# Mutating a nanobody against a PepSY domain-containing protein

The target is a PepSY domain-containing protein from Elstera.

Target sequence: MLRFASAALALTLIAGGASAATLCKPAATPVSEDSVREMLTGKGYKDLKFGKDDGCMEAKGHNAAGKRVEIYIDPANGQIVKVKGE

Starting nanobody, numbered sequentially along the chain: EVQLVESGGGLVQAGGFLRLSCELRGSTLSTSSMAWFRQAPGKEREFVAGMLGDLGRAEFVKGRFTISRDNAKSTVYLQMSSLKPEDTAIYFCARTKDGEFSVRPEDVAYWGRGTQVTVSS

Folding the sequences together gives this model.
Amino acid sequence: MLRFASAALALTLIAGGASAATLCKPAATPVSEDSVREMLTGKGYKDLKFGKDDGCMEAKGHNAAGKRVEIYIDPANGQIVKVKGE
Amino acid sequence: EVQLVESGGGLVQAGGFLRLSCELRGSTLSTSSMAWFRQAPGKEREFVAGMLGDLGRAEFVKGRFTISRDNAKSTVYLQMSSLKPEDTAIYFCARTKDGEFSVRPEDVAYWGRGTQVTVSS
Repeated sequence: MLRFASAALALTLIAGGASAATLCKPAATPVSEDSVREMLTGKGYKDLKFGKDDGCMEAKGHNAAGKRVEIYIDPANGQIVKVKGE
Repeated sequence: EVQLVESGGGLVQAGGFLRLSCELRGSTLSTSSMAWFRQAPGKEREFVAGMLGDLGRAEFVKGRFTISRDNAKSTVYLQMSSLKPEDTAIYFCARTKDGEFSVRPEDVAYWGRGTQVTVSS
């Protein structure tokens, strides 16, 4: 019966906004993988393989100590937002 | 046991500055990933600034804030400038597991008790 009130809640269809639970948001012009690879290599990361996860650019590889890590990068600005060990 | 001891909070006028300190006890600062978070009334904790340990450096600041460390004093600093009323919050020092880092509060391993920053207009 809440037909009139329900119409106002149709805005819950803002599915893009609901993605606020993801770590990163999509970027209209994301940073390039090459620029991110150069930055991460300069920090001592190696064996990098790129993918996407949680809205972020994801790089899997090894840190300078040789531990396997997953690195999450904000595609809008190239900043590291998470480093997770395996 | 790992402990995080924050200090330096207080009341400050808009446009002013403040430096927060966080002493790390029970672990080595130079190899620790450290961060500052803040929580305004009625809001979720949000990332402010952070740095990776010796394996790399990532600084994520909200424009007007900078993070630094003094390994000899085992202390991390948050330098806050051009403060605005919306910066009013409890500021928490945070540490993740060794070798990890995250801007998400749910990934933090250790929290300080927090220090209140109040910015008046």

All structures and effects on binding described here come from computational prediction, not from measurement.

## R57V and F101L

In the starting nanobody, the first reference, R57 in CDR2 hydrogen-bonds through its backbone to target K43. F101 in CDR3 rests against target V81 and V83, and its backbone hydrogen-bonds with that of V83.

With both replaced, computed binding goes down. V57 only grazes target Y45, while L101 keeps the backbone bond but loses the packing, perhaps because leucine covers less surface. The pose shifts, and new contacts from binder L52 and G99 come with losses, including the salt bridge from binder D107 to target K82.

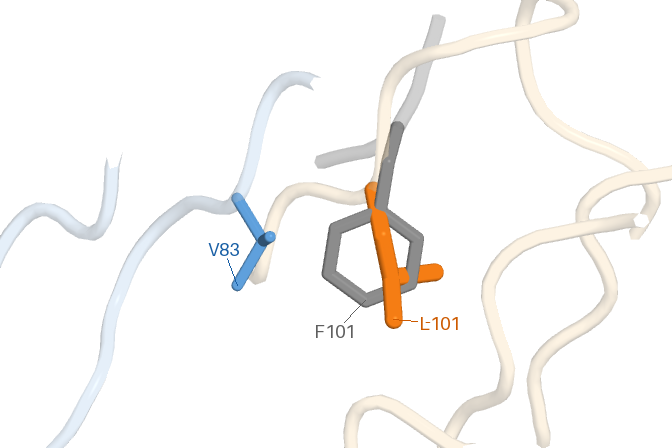
F101L beside target V83, with the old binder laid onto the new pose, the old side chain gray, the new one orange and the target blue. Only one of the repeated predictions is pictured each time, with dashes for its possible hydrogen bonds; the discussion ignores those that don't recur across predictions.

## A58D and G99V

Two small binder residues grow: A58, which lightly touches target K43, and G99, which brushes target V83. Predicted affinity is far lower, and no reliable pose emerges. Although aspartate could in principle pair with the lysine, a branched valine may crowd CDR3 or restrict a backbone shape that glycine allows.

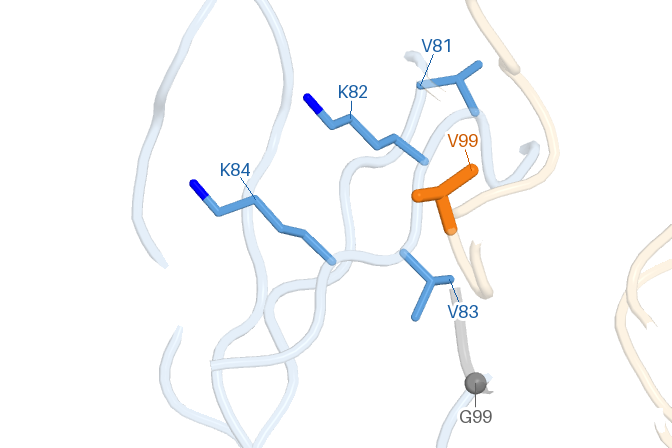
G99V laid onto the reference pose, beside target V81, K82, V83 and K84.

## F101H and D107V

Histidine replaces the binder ring lying against target V81 and V83, and valine replaces the aspartate paired with target K82. The modelled interface deteriorates sharply, leaving the nanobody's placement uncertain. A more polar ring probably suits the two valines poorly, and V107 cannot form a salt bridge. Either loss could dominate.

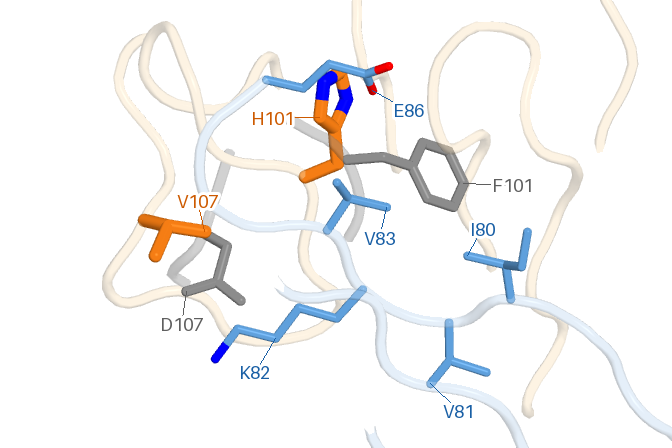
F101H and D107V with target I80, V81, K82, V83 and E86.

## F101A and S102T

This mutant changes neighbours in CDR3: F101, on the target's two valines, and S102, against target K82. Computed binding falls steeply, with no dependable pose. Removing the ring is a likely cause, since alanine offers little nonpolar surface, though threonine's extra methyl may also fit badly.

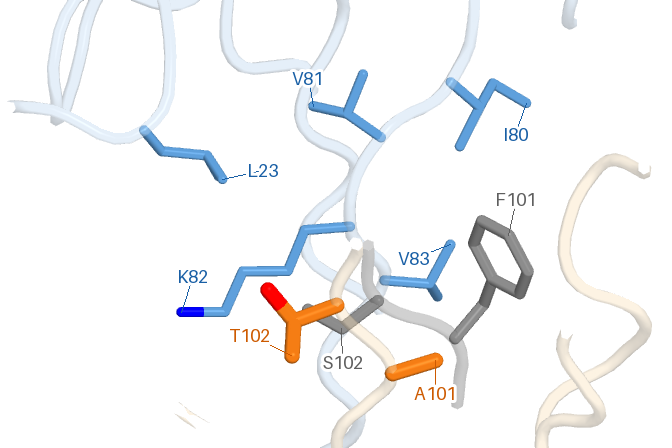
F101A and S102T with target L23 and I80 through V83.

## E59I and S102D

Binder E59 has no steady contact with the target, whereas S102 lies against target K82. The mutant's predicted affinity is much lower, and its pose is unresolved. A nearby lysine evidently does not guarantee a gain from adding aspartate. The carboxylate may be poorly placed, or I59 may disturb CDR2 indirectly.

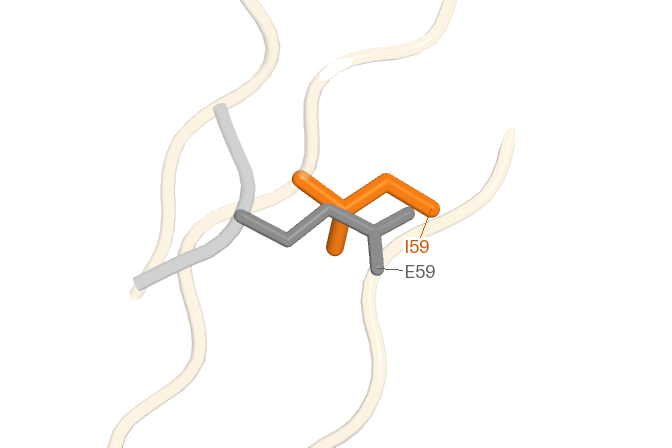
E59I laid onto the reference pose, with no target residue near enough to draw.

## G56Q and F101P

Binder G56 sits at the edge of contact with target K43, and F101 engages target V83 through both side chain and backbone. Here the modelled interface deteriorates severely, and no clear binding mode remains. Proline lacks both an aromatic ring and an amide hydrogen, so it plausibly disrupts packing and backbone pairing together. The part played by Q56 is unknown.

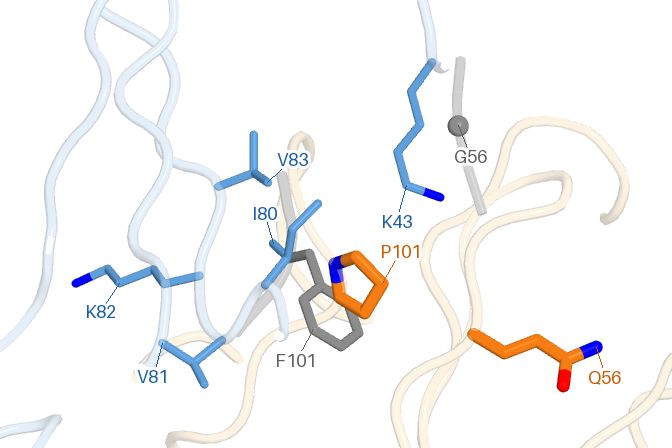
F101P and G56Q laid onto the reference pose, with target K43 and I80 through V83.

## L52I and G99A

Binder L52 makes glancing contact with target Y45, I80 and V83, and G99 also skims V83. Both mutations are chemically modest.

Computed binding goes down. In a shifted pose, I52 settles against target V83, and A99 brushes K82 and V83. Binder E100 trades its contacts with target K84 and G85 for a salt bridge to K67 and a backbone bond to V83. The added methyl at 99 may push the loop into a less favorable alignment.

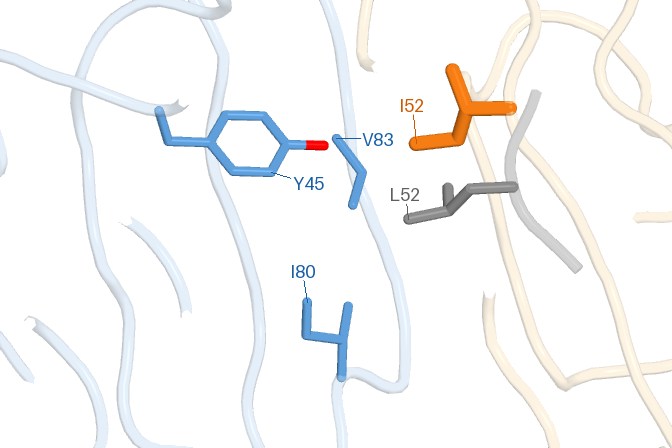
L52I among target Y45, I80 and V83.

## G56P and G99S

Two binder glycines are replaced, G56 near target K43 and G99 near target V83, each making only slight contact. Predicted affinity is lower, and the pose is too uncertain to read. Both mutations reduce backbone freedom. Serine joins valine and alanine in suggesting that position 99 prefers glycine, although none is tested alone.

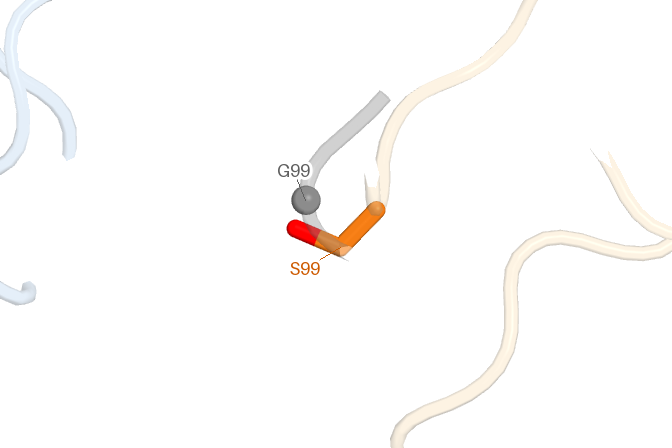
G99S laid onto the reference pose, with no target residue within drawing distance.

## L55Q and G56L

In CDR2, L55 only skims target K43, N63, A64 and A65, while G56 grazes K43. The modelled interface improves, and this mutant becomes the reference.

As the pose shifts, Q55 hydrogen-bonds to the backbone of target K43 and A64 and lies against Y45 and A64. L56 reaches target I80, and binder F101 adds contact with target K82. CDR2 seems to become a second anchor beside CDR3, with leucine supplying nonpolar surface that glycine lacks, but this mutant cannot divide the credit between its mutations.

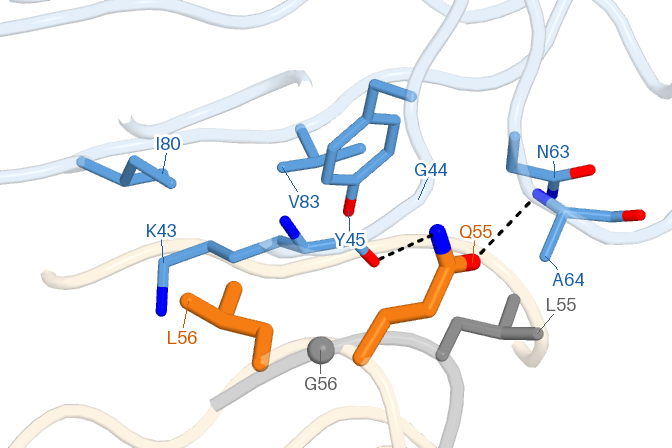
L55Q and G56L with target K43, Y45, A64, I80 and their neighbours.

## Q55L and F101T

Binder Q55, bonded to the backbone of target K43 and A64, reverts to leucine. F101, which now spans target I80 through V83, becomes threonine. Computed binding drops far below the reference, without a trustworthy pose. Leucine cannot make glutamine's side-chain hydrogen bonds, but earlier results cast more suspicion on the small, polar residue at 101.

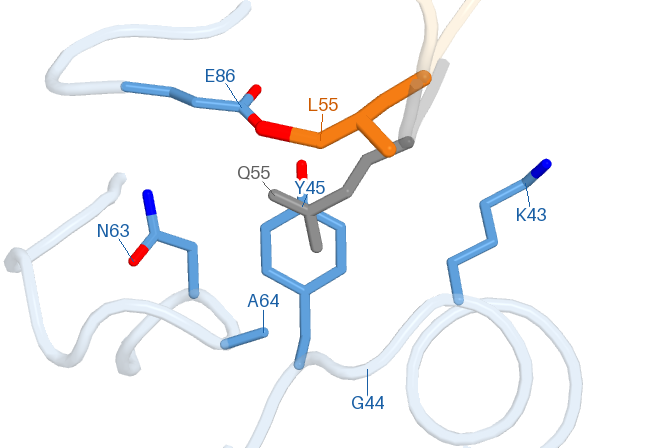
Q55L with target K43, G44, Y45, N63, A64 and E86.

## L52N and S102G

In the reference, binder L52 rests on target V83, and S102 lightly touches target V81 and K82. Replacing them makes predicted affinity much lower and leaves the complex poorly defined. Asparagine is probably a poor partner for valine, while glycine may loosen the CDR3 segment that pairs with the target's strand.

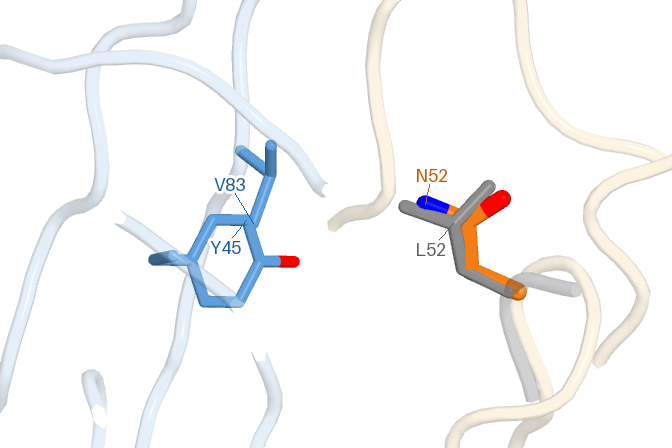
L52N laid onto the reference pose, near target Y45 and V83.

## E100F and S102I

Hydrophobic residues go on either side of binder F101. They replace E100, which lies along target K84 and hydrogen-bonds to the G85 backbone, and S102, which brushes target V81 and K82. The modelled interface deteriorates greatly, with no settled pose. These flanking positions lie by target lysines, which may explain a preference for polar side chains.

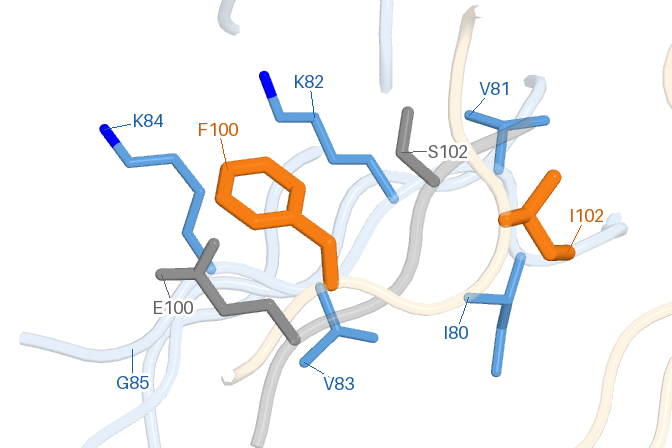
E100F and S102I laid onto the reference pose, along target I80 through G85.

## Q55L and R104V

Leucine replaces binder Q55, which contacts target K43, Y45 and A64. Valine replaces R104, which leans on target L23 but holds its positive charge close to target K82.

Computed binding goes up, making this the reference, with L56 retained. The pose shifts: L55 nestles against target K43 and Y45 and bonds to K43 through its own backbone, while V104 just reaches target L23. Binder F101 gives up packing with target I80 and K82. Relief of charge repulsion is a plausible reason for the gain, though leucine's packing may contribute. Since Q55L is tolerated here, F101T looks the likelier cause of the loss when those two are combined.

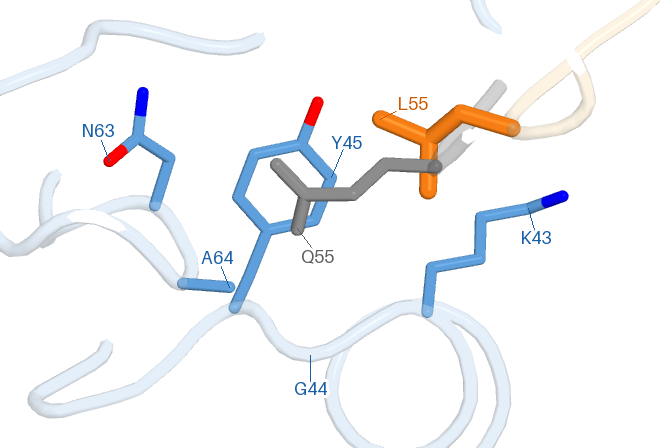
Q55L beside target K43, G44, Y45, N63 and A64.

## E100I and F101L

Binder E100 contacts target K84 and G85, and F101 covers target V81 and V83. With aliphatic side chains at both positions, predicted affinity is far lower and no convincing pose is found. Isoleucine removes a negative charge and hydrogen-bond acceptor beside a lysine, which may compound the reduced packing seen earlier with L101.

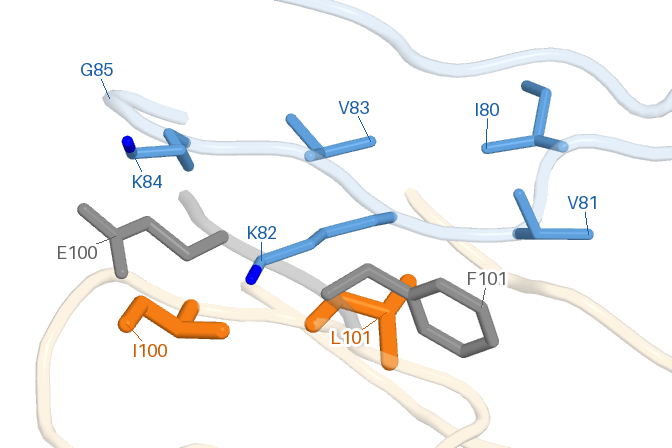
F101L and E100I along target I80 through G85.

## L56G and F101V

This mutant trims two nonpolar binder residues, L56 on target I80 and F101 on target V81 and V83. Computed binding goes down sharply, and the nanobody adopts a different pose. G56 now grazes target N63 and A65, while V101 retains only the backbone bond to V83. That bond appears insufficient to hold the original orientation without the side-chain packing.

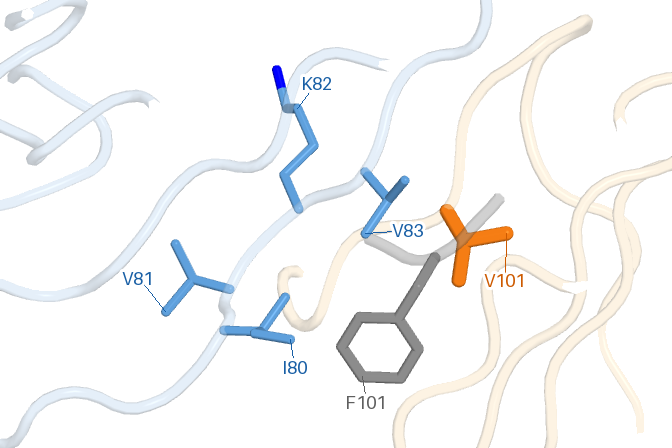
F101V with target I80, V81, K82 and V83.

## F101L and D107L

Leucines replace binder F101, the partner of target V81 and V83, and D107, the partner of target K82. The result is a large deterioration of the modelled interface, with the pose in doubt. The mutant gives up both ring and salt bridge, and added hydrophobicity at 107 seems no substitute for charge pairing.

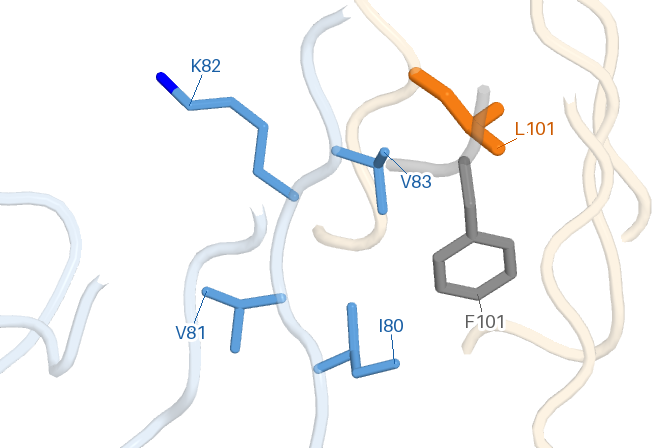
F101L next to target I80 through V83.

## F101W and D107Y

The same binder positions, one on the target's valines and one bridged to its K82, now receive large aromatic residues. Predicted affinity is again much lower, and the nanobody cannot be placed reliably. Tryptophan may be too bulky, but the lost salt bridge could also account for the result, so a larger ring is not ruled out.

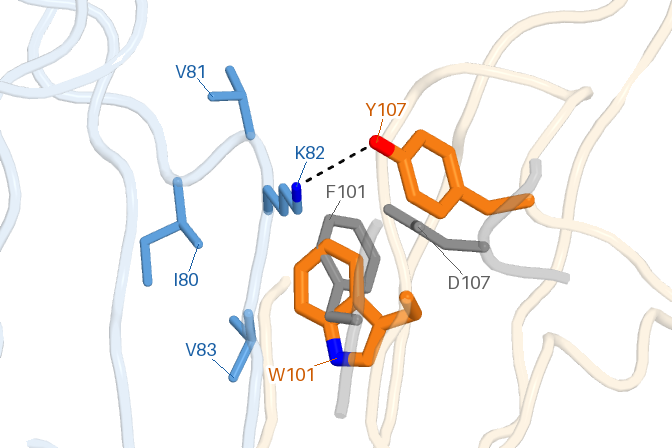
F101W and D107Y with target I80 through V83.

## E100Q and D107L

F101 stays while two binder acids are neutralized: E100, beside target K84 and G85, and D107, paired with target K82. Computed binding falls a long way, and no pose is well supported. Because glutamine preserves glutamate's approximate size and can still hydrogen-bond, the result suggests that negative charge matters at one or both positions.

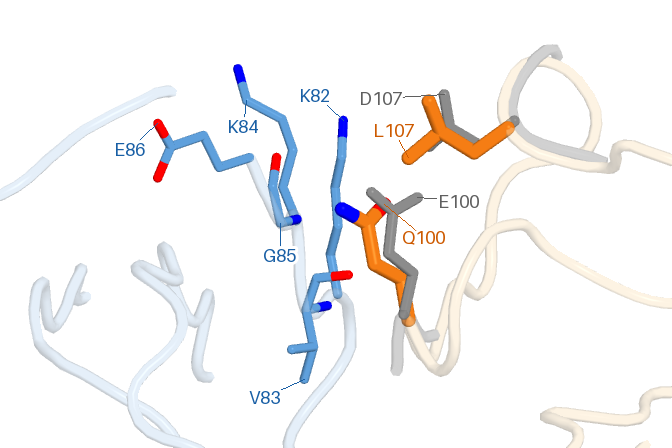
E100Q and D107L laid onto the reference pose, with target K82 through E86.

## L55V and S102G

Binder L55 lies against target K43 and Y45, while S102 has only slight contact with target V81 and K82. When both are shortened, the modelled interface deteriorates markedly and the pose becomes uncertain. Valine may not reach the tyrosine. Both mutants containing S102G fare badly, however, hinting that serine supports the loop's shape more than its contacts reveal.

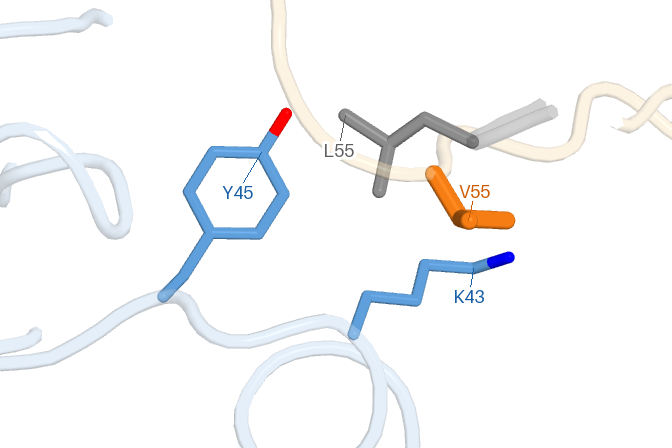
L55V laid onto the reference pose, beside target K43 and Y45.

## What the target asks of a binder

The best design is the reference reached through Q55L and R104V. Because position 55 has returned to leucine, it differs from the start only by G56L and R104V, and its predicted affinity is far higher, with a confidently modelled interface.

Final sequence: EVQLVESGGGLVQAGGFLRLSCELRGSTLSTSSMAWFRQAPGKEREFVAGMLGDLLRAEFVKGRFTISRDNAKSTVYLQMSSLKPEDTAIYFCARTKDGEFSVVPEDVAYWGRGTQVTVSS

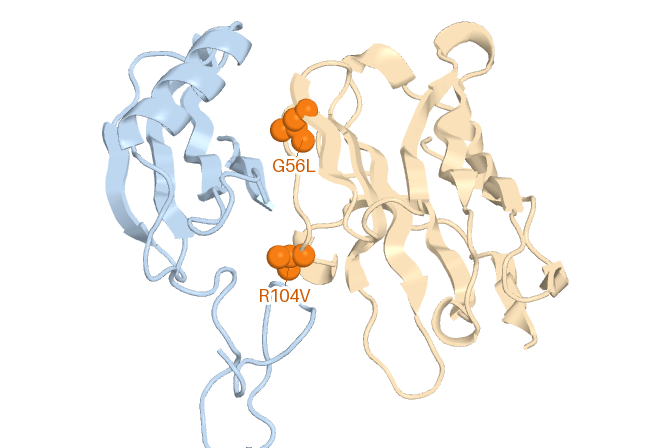
The final complex, with the target pale blue, the binder pale orange and the side chains from G56L and R104V as orange spheres.

The predictions favor a CDR3 that pairs with the target strand from V81 to G85. Binder F101 and V103 make backbone hydrogen bonds to target V83 and V81, respectively, and cover those valines with nonpolar side chains. Acidic residues suit the neighbouring lysines, with binder D107 bridging to target K82 and E100 lying along K84 while bonding to G85. At binder position 104, a neutral side chain appears preferable to a positive charge near target K82.

Beside this strand, the models favor nonpolar support: binder L55 against target K43 and Y45, L56 against I80, and framework F60 against L9 and Q79. Glutamine is also accommodated at 55.

The predictions disfavor replacing binder F101, removing the acids at 100 and 107, or altering the small residues G99 and S102. Every mutant that does so has lower computed binding. Since mutations always come in pairs, these preferences rest on recurring patterns, most extensive for phenylalanine at 101.